# Side-chain swaps in a minibinder against bacterial phosphoglycerate mutase

Target, bacterial phosphoglycerate mutase: MTQLTLIRHGSTDWNKEKRSQGQTDNPLDQEGREQALLLAARLSSDSWDAIYASDLERASETARIIGDRLGIKEIHLDPRLREMGGGQVEGTTEEERLSRWGEDWSSIELGRETADAGTSRGMEVIEEICRKHPHDRVLVVSHGAILRNTLRGLLPELDVSVKLSNTSVTRIEKKAEAWGCELYNCSVHLNTTEGTR

Starting minibinder: QRYRRISKKEYEEFIKKLKERYKDNPAKFAVLRRRIKNAFKNGFWRLLHQVFDAFKNGEDPIDVFDPDDNDLDEGYQYYYR

Computed backbone of the complex, before any changes:
């Protein structure tokens, strides 16, 4: 049985500007580094066997901050964990996309990675991690859209329509031939007060 | 509760409220209407409840959506119960 804890990278300036990032290599902003530190503190109450991450800076830096707190030096970088490729929409806001291409912009060939391609590479890397770590608790730091596509492929009944928050935790496990999801999009480490609201 | 289906009547009433709130910002209305319409057509009820809550609380509903992924689910492959 492999337990996977899937993590979306911390905040970037383009997250705040609501711009598509895709595979553009933006760094964490200061809030993103603070989010990663809060997550690292949350994760330190448990034992972890390995850390995998996208090789894009925002994900790999999130992973390094976590690894430093956990005493895990090796981060396994894998480009299959990169965000969905956005092609010509990278760097744009939705208002800009509507202005440039209209309401049907998503139907225009703009070089975006297909959902099937993203799901395929995401499932491939997750299944490979499970094969390499059959009895382990593994952290995987990646991106919002690629993780949701991968989860859709592994767990077709899981509702992935809600976006993953920066540094959110999603926990899945493979028992025999079945996938389960124990937790989706949890960010309680970011709460500075009791969850009264 | 987070799985409760949104009726067409509820959806249409919400779009009217949204248009009124953003009547002086038609670009913002267009972005939001597009995202909410897609969520409704695909049966993303949990997402729609988050949109409704943000709107009710005076927050900007656009903050519910991820700029990288709203069209990754083109079509109607996903919904929840």
């Amino acid at each position: 049985m492999t337990q996977l804890t899937l993590i979306r990278h911390g905040s970037t300036d383009w997250n705040k500007e609501k711009r598509s990032q895709g595979q553009t290599d933006n760094p964490l902003d200061q809030e993103g580094r603070e989010q990663a530190l809060l997550l690292a503190a949350r994760l330190s109450s448990d034992s972890w066997d390995a850390i995998y991450a996208s090789d894009l800076e925002r994900a790999s830096e999130t992973a390094r901050i976590i690894g430093d707190r956990l005493g895990i030096k090796e981060i396994h970088l894998d480009p299959r964990l990169r965000e969905m490729g956005g092609g010509q929409v990278e760097g744009t806001t939705e208002e800009e996309r509507l202005s440039r291409w209209g309401e049907d912009w998503s139907s225009i060939e703009l070089g975006r990675e297909t959902a099937d391609a993203g799901t395929s590479r995401g499932m491939e890397v997750i299944e490979e991690i499970c094969r390499k770590h059959p009895h382990d608790r593994v952290l995987v730091v990646s991106h919002g859209a690629i993780l949701r596509n991968t989860l859709r492929g592994l767990l077709p009944e899981l509702d992935v329509s809600v976006k993953l928050s920066n540094t959110s935790v999603t926990r899945i496990e493979k028992k025999a031939e079945a996938w389960g999801c124990e937790l989706y999009n949890c960010s309680v480490h970011l709460n500075t007060t009791e969850g009264t609201r | 509760q987070r799985y409760r289906r949104i009726s067409k009547k509820e959806y249409e009433e919400f779009i009217k409220k949204l248009k009124e709130r953003y009547k002086d910002n038609p670009a913002k209305f267009a972005v939001l209407r597009r995202r909410i319409k897609n969520a409704f057509k695909n049966g993303f009820w949990r997402l729609l409840h988050q949109v409704f809550d943000a709107f009710k609380n005076g927050e900007d509903p656009i903050d519910v959506f991820d700029p990288d992924d709203n069209d990754l689910d083109e079509g109607y492959q996903y919904y929840y119960r």

All structures and outcomes here were predicted by computation, and none was measured experimentally.

## F44A

Binder F44, in a loop, rested against target S161. Swapping it for alanine was predicted to strengthen binding greatly, and this variant became the current lead. A44 made no stable contact, but the binder shifted, pairing its D66 with target R148 and its N70 with target R112. The bulky ring may have obstructed a more favorable placement.

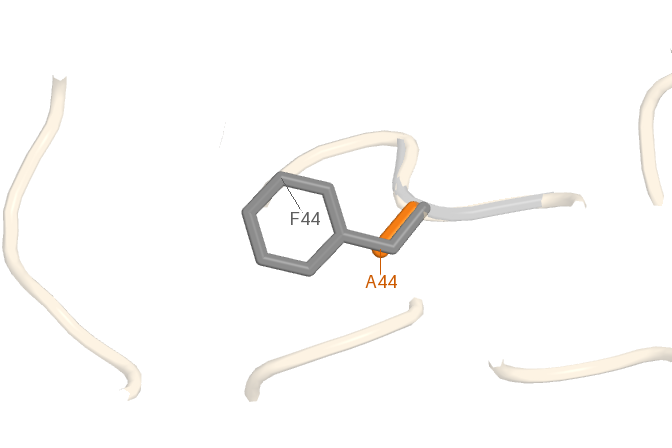
F44A, with the old binder overlaid on the new pose and no target residue near enough to draw; close-ups show old side chains in gray, new ones in orange and target residues in blue. Throughout, dashed lines are the polar contacts of just the one model drawn; a bond that most other predictions lack is treated as absent in the text.

## R33E/R35Q/V64D

In binder helix 2, R33 and R35 formed salt bridges with target E103 and E94, respectively, while loop residue V64 grazed target K163. The triple swap was a far poorer predicted binder and was dropped. It could not be placed reliably on the target. Removing two positive charges and adding two negative ones may have repelled the acidic patch, although no swap was isolated.

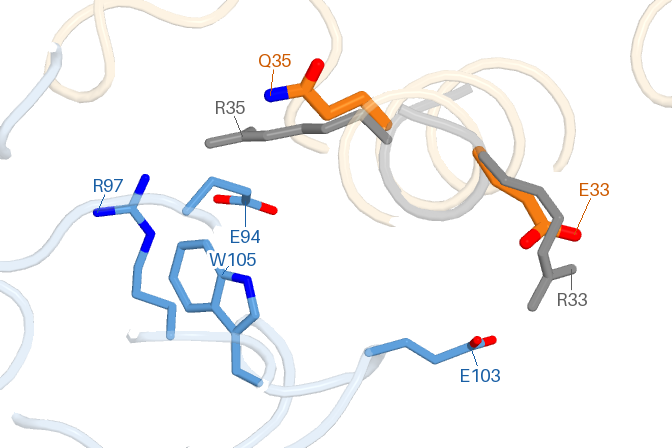
R35Q and R33E, with target E94, R97, E103 and W105.

## R34D

Binder R34, in helix 2, formed a salt bridge with target E94, lay against E103 and W105, and hydrogen-bonded to S106. Reversing its charge left predicted binding about the same, so the current lead stood. D34 sat near the like charge of target D104, and the binder moved, bringing its A30 onto target E103 and its V31 onto target L98. This repacking may have offset the losses.

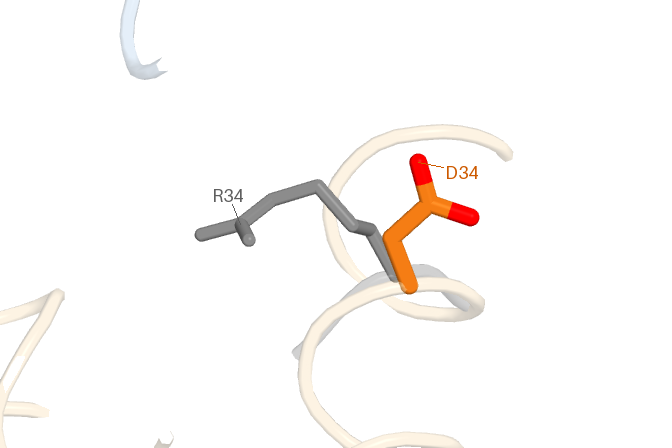
R34D, with the old binder overlaid on the new pose and no target residue near enough to draw.

## D68S/G75M

Binder loop residue D68 hydrogen-bonded to target S20 and the backbone of Q21 and G22; binder G75, in another loop, had no lasting contact. The pair was predicted to destabilize the complex severely and was discarded. In a shifted pose, S68 only brushed target A145, while M75 leaned on target R148. Losing the carboxylate's hydrogen bonds was the likelier cause, though methionine may have contributed.

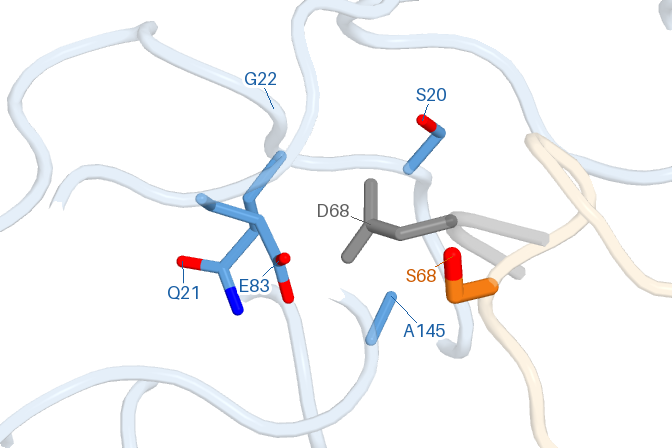
D68S, with target S20, Q21, G22, E83 and A145.

## D66I

Binder loop residue D66 formed a salt bridge with target R148, touched K163 and lay near the acidic E83. With isoleucine there, the variant was predicted to bind far worse and was not kept. I66 packed against target R148, S161 and K163, but the binder shifted and its D63 lost a backbone hydrogen bond to target K163. Hydrophobic packing apparently could not replace a carboxylate among these basic residues.

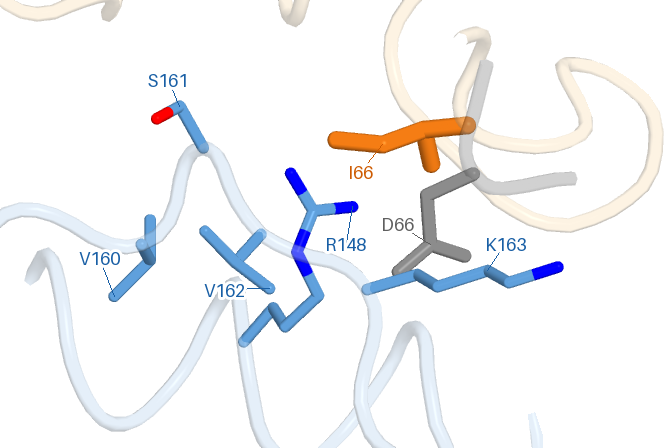
D66I, with the old binder overlaid on the new pose, beside target R148, V160, S161, V162 and K163.

## I62Q/D71L

Binder loop residue I62 touched target K18 and E94, and D71, in binder helix 4, hydrogen-bonded to target S106. Together the swaps were predicted to boost binding, and both entered the current lead. Q62 still touched target K18, while L71 settled against target N149 and R152. In the altered pose, binder N70 hydrogen-bonded to target N149 and binder D73 paired with target R112. This new seating of helix 4 plausibly explained the gain. Binder D66 lost its bridge to target R148, so that particular pairing appeared dispensable.

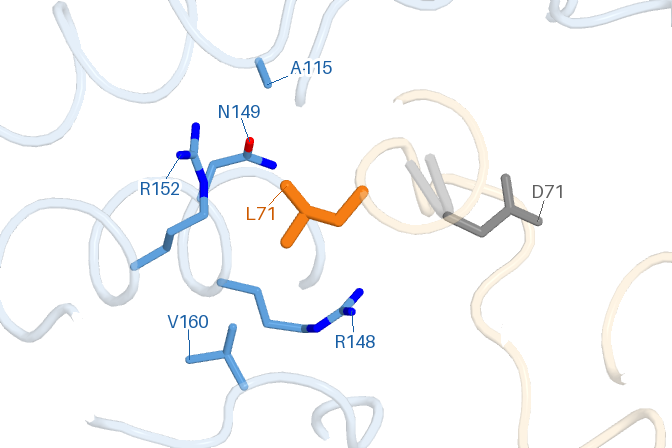
D71L, with the old binder overlaid on the new pose, beside target A115, R148, N149, R152 and V160.

## R34H/D73N

Binder R34 engaged target E94, E103, W105 and S106, while D73, in helix 4, touched target S106 and formed the salt bridge with R112. This variant was predicted to weaken binding sharply and was set aside. H34 hydrogen-bonded to target E94 and touched L98 and E103, but N73 merely grazed target A115. Since R34D had been tolerated in an earlier lead, the lost charge at binder position 73 was the stronger suspect.

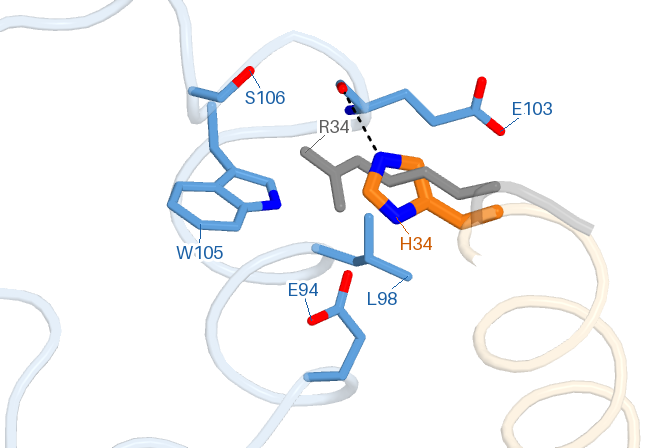
R34H, with target E94, L98, E103, W105 and S106.

## D69S/Y79H

Binder loop residue D69 made a salt bridge with target R148 and a backbone hydrogen bond to R112; Y79, in the binder's tail, had no regular partner. The result was a poorer predicted binder, and the current lead stayed. Neither new residue held a contact, and binder N70 and L71 lost their grip on target N149. The D69 bridge may have helped position the adjoining helix.

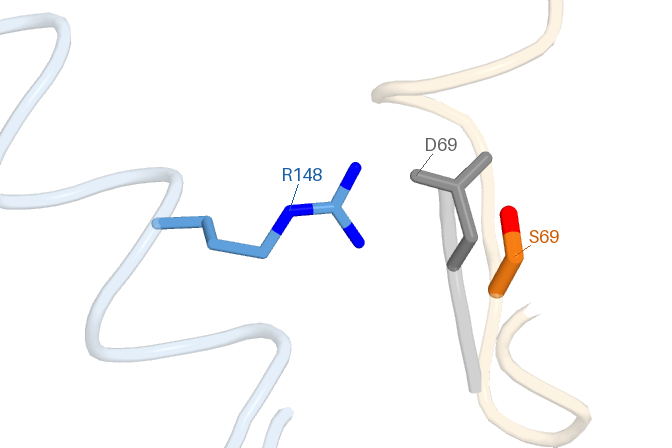
D69S, with target R148.

## K28E/Q50T

K28, in binder helix 2, skimmed target K18 and E95, and Q50, in helix 3, rested on target V162. Predicted binding was essentially unchanged, and neither swap was retained. E28 made no persistent contact, and T50 scarcely reached target V162. Both positions seemed peripheral.

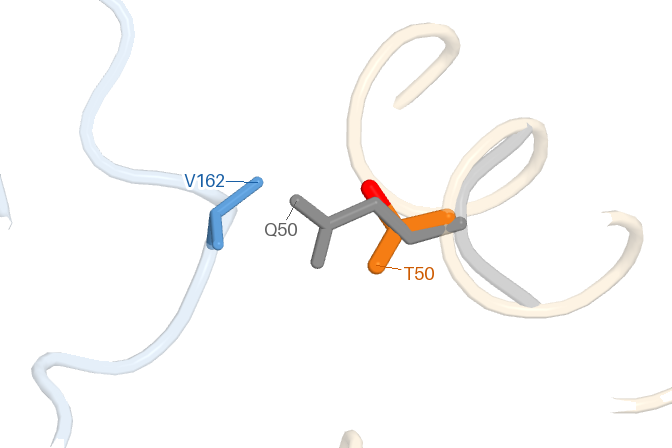
Q50T, with target V162.

## K28E/R35L/Q77Y

K28E was next combined with swaps at binder R35, which paired with target E94 near the positive R97, and binder Q77, a loop residue without a stable contact. The variant was predicted to bind about as well as the current lead, which was kept. L35 packed against target E94, while E28 and Y77 stayed free. Losing an attraction and a repulsion together may have balanced out, perhaps helped by a new salt bridge from binder R46 to target D159.

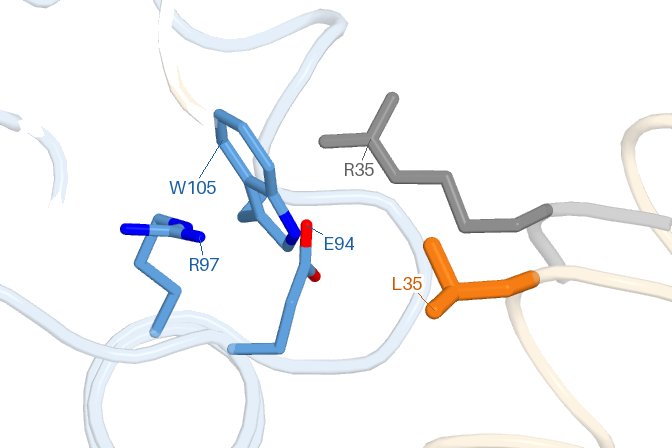
R35L, with target E94, R97 and W105.

## D68G/E74F

Binder D68 held its hydrogen bonds to target S20, Q21 and G22, while E74, in helix 4, touched target T114 and hydrogen-bonded to the A115 backbone. Replacing both was predicted to diminish binding greatly, and the variant was rejected. G68 had only a glancing contact with target S20, and F74 found no partner. Neither replacement offers side-chain hydrogen bonds, and glycine may also have loosened the loop.

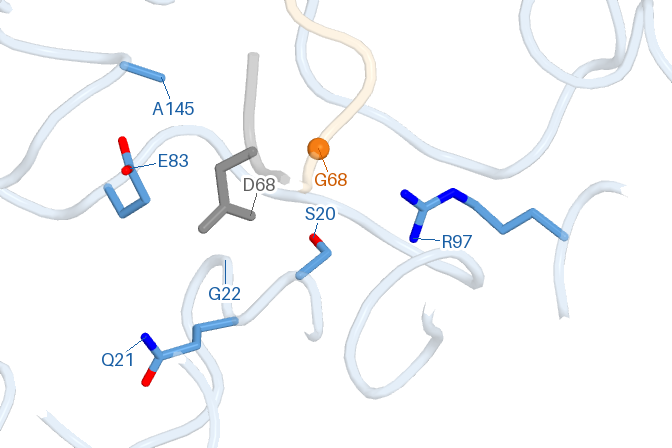
D68G, with target S20, Q21, G22, E83, R97 and A145.

## K28E/N70R/L71A

Here K28E, at the interface edge, accompanied two swaps in binder helix 4, where N70 hydrogen-bonded to target N149 and L71 lay against target N149 and R152. The combination was predicted to bind worse and was dropped. E28 remained free, and A71 only brushed target A115 and N149. R70 hydrogen-bonded to the backbone of target R112 but approached its positive charge. Repulsion and lost packing were both plausible causes.

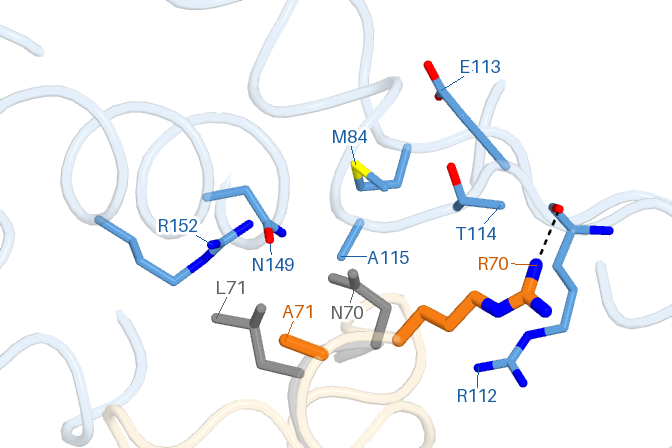
N70R and L71A, with target M84, R112, E113, T114, A115, N149 and R152.

## N70P/L71I

The same two binder residues, both contacting target N149, became proline and isoleucine. These swaps were predicted to destabilize the complex and were not carried forward. P70 packed against target M84 and A115, while I71 kept target N149 but lost R152. Proline cannot reproduce asparagine's side-chain hydrogen bond, and the β-branched isoleucine may have fitted less well than leucine.

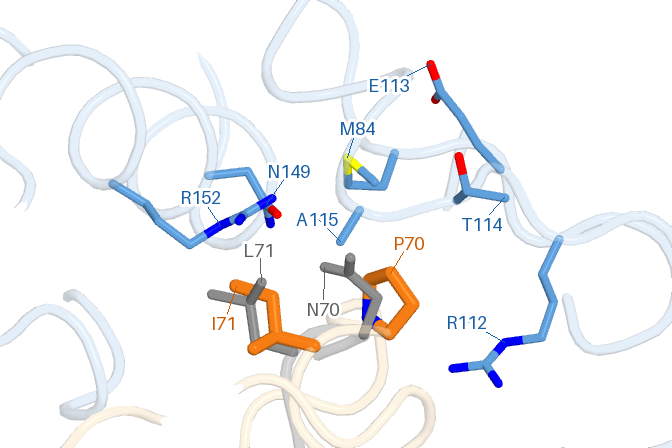
N70P and L71I, with target M84, R112, E113, T114, A115, N149 and R152.

## K16E/I36T/Y79P

Binder K16 in helix 1, I36 in helix 2 and Y79 in the tail all lacked consistent target contacts. Swapping all three gave a better predicted binder, which became the current lead. E16 and T36 stayed off the interface, whereas P79 lay against target E157 and D159. Proline's rigid ring may have settled the tail there, although indirect effects of the other swaps could not be excluded.

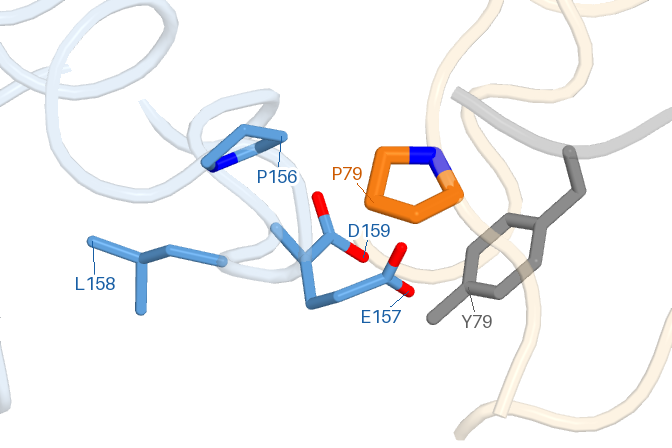
Y79P, with the old binder overlaid on the new pose, beside target P156, E157, L158 and D159.

## V31Q/R33N/L71N

In binder helix 2, V31 nestled against target E94, E95 and L98, and R33 paired with target E103; binder L71 covered target N149 and R152. The three amides were predicted to weaken binding greatly, leaving the current lead in place. Q31 retained target E94 and L98, N33 lost the salt bridge, and N71 only skimmed target S106 and R112. Lost hydrophobic packing seemed the likelier cause, since the R33 bridge had also disappeared in the tolerated R34D variant.

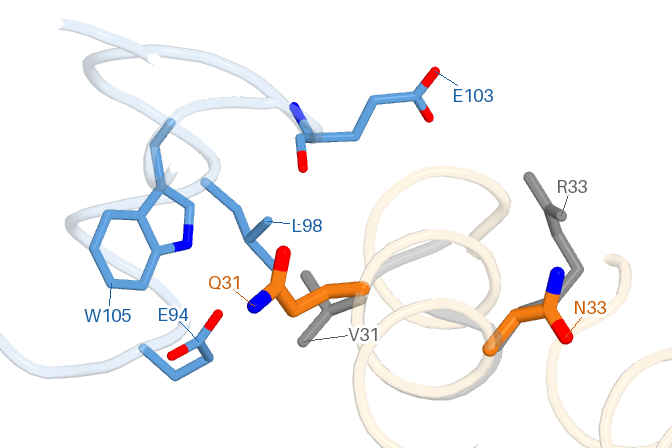
V31Q and R33N, with the old binder overlaid on the new pose, beside target E94, L98, E103 and W105.

## R34I/L47Q/P79H

Binder R34 contacted target E94, E103, W105 and S106; L47, in helix 3, touched target S161; and binder P79 lay on target E157 and D159. This variant was a poorer predicted binder and was not adopted. I34 packed against target L98 and E103, Q47 added a hydrogen bond to the target S161 backbone, and H79 lost the tail's contacts. That last loss suggested a role for proline, though the three effects could not be separated.

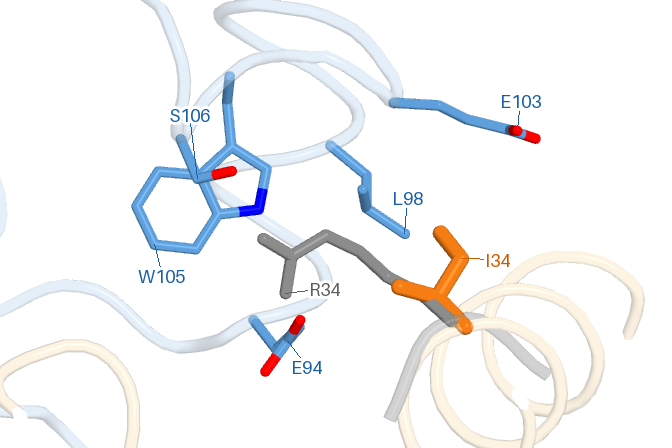
R34I, with target E94, L98, E103, W105 and S106.

## V31K/D66S

Binder V31 sat against target E94, E95 and L98, and binder D66 touched target K163 near E83. The two swaps were predicted to diminish binding steeply and were discarded. K31 traded valine's packing for a salt bridge with target E94, S66 still touched target K163, and the binder's loop lost contacts with target K18 and R19. As with D66I, removing the aspartate may have unsettled this loop, and the lost valine packing may have added to the cost.

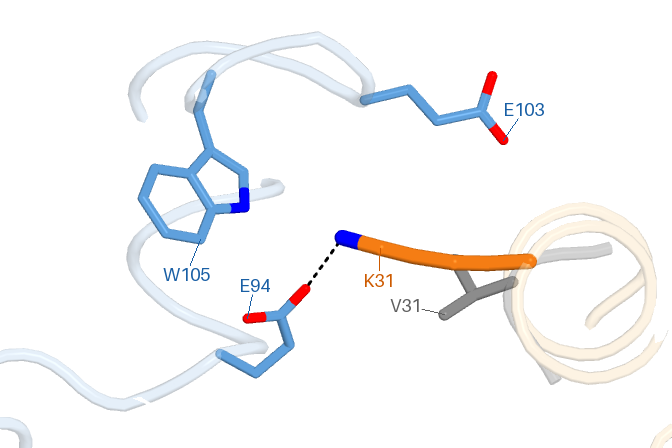
V31K, with the old binder overlaid on the new pose, beside target E94, E103 and W105.

## K16E/I36T/F44A/I62Q/D71L/Y79P

The best design overall carried these six swaps. It was predicted to bind far better than the start, with a confidently modelled interface.

Final minibinder: QRYRRISKKEYEEFIEKLKERYKDNPAKFAVLRRRTKNAFKNGAWRLLHQVFDAFKNGEDPQDVFDPDDNLLDEGYQYPYR

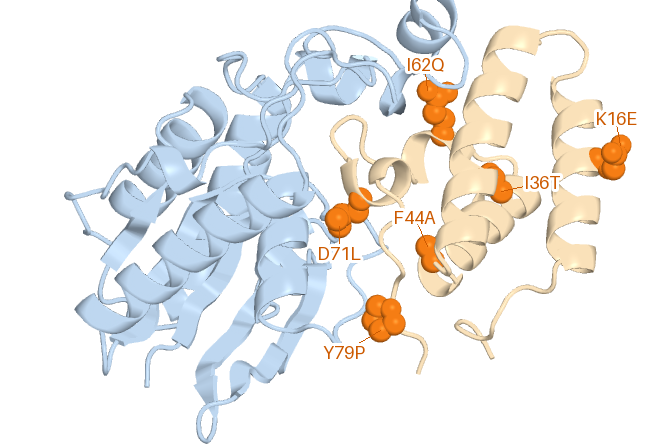
The final complex, with the target in pale blue, the binder in pale orange and side chains that differ from the start as orange spheres.

Against this target, the predictions favored an acidic binder loop and helix 4: D66 beside target K163, D68 hydrogen-bonded to target S20, Q21 and G22, D69 paired with target R148, and D73 paired with target R112. Every variant that removed one of these aspartates was predicted to bind worse, though only D66 was swapped alone.

They also favored binder N70 as a hydrogen-bonding partner for target N149, along with nonpolar packing by L71 on target N149 and R152, V31 on target E94, E95 and L98, and P79 on target E157 and D159. These preferences were inferred from combined swaps. The arginines of binder helix 2 complemented target E94 and E103, yet R34 and R35 each tolerated a replacement.

The predictions argued against a bulky ring at binder position 44, against neutralizing the four aspartates, and against a combined shift toward negative charge at binder positions 33, 35 and 64.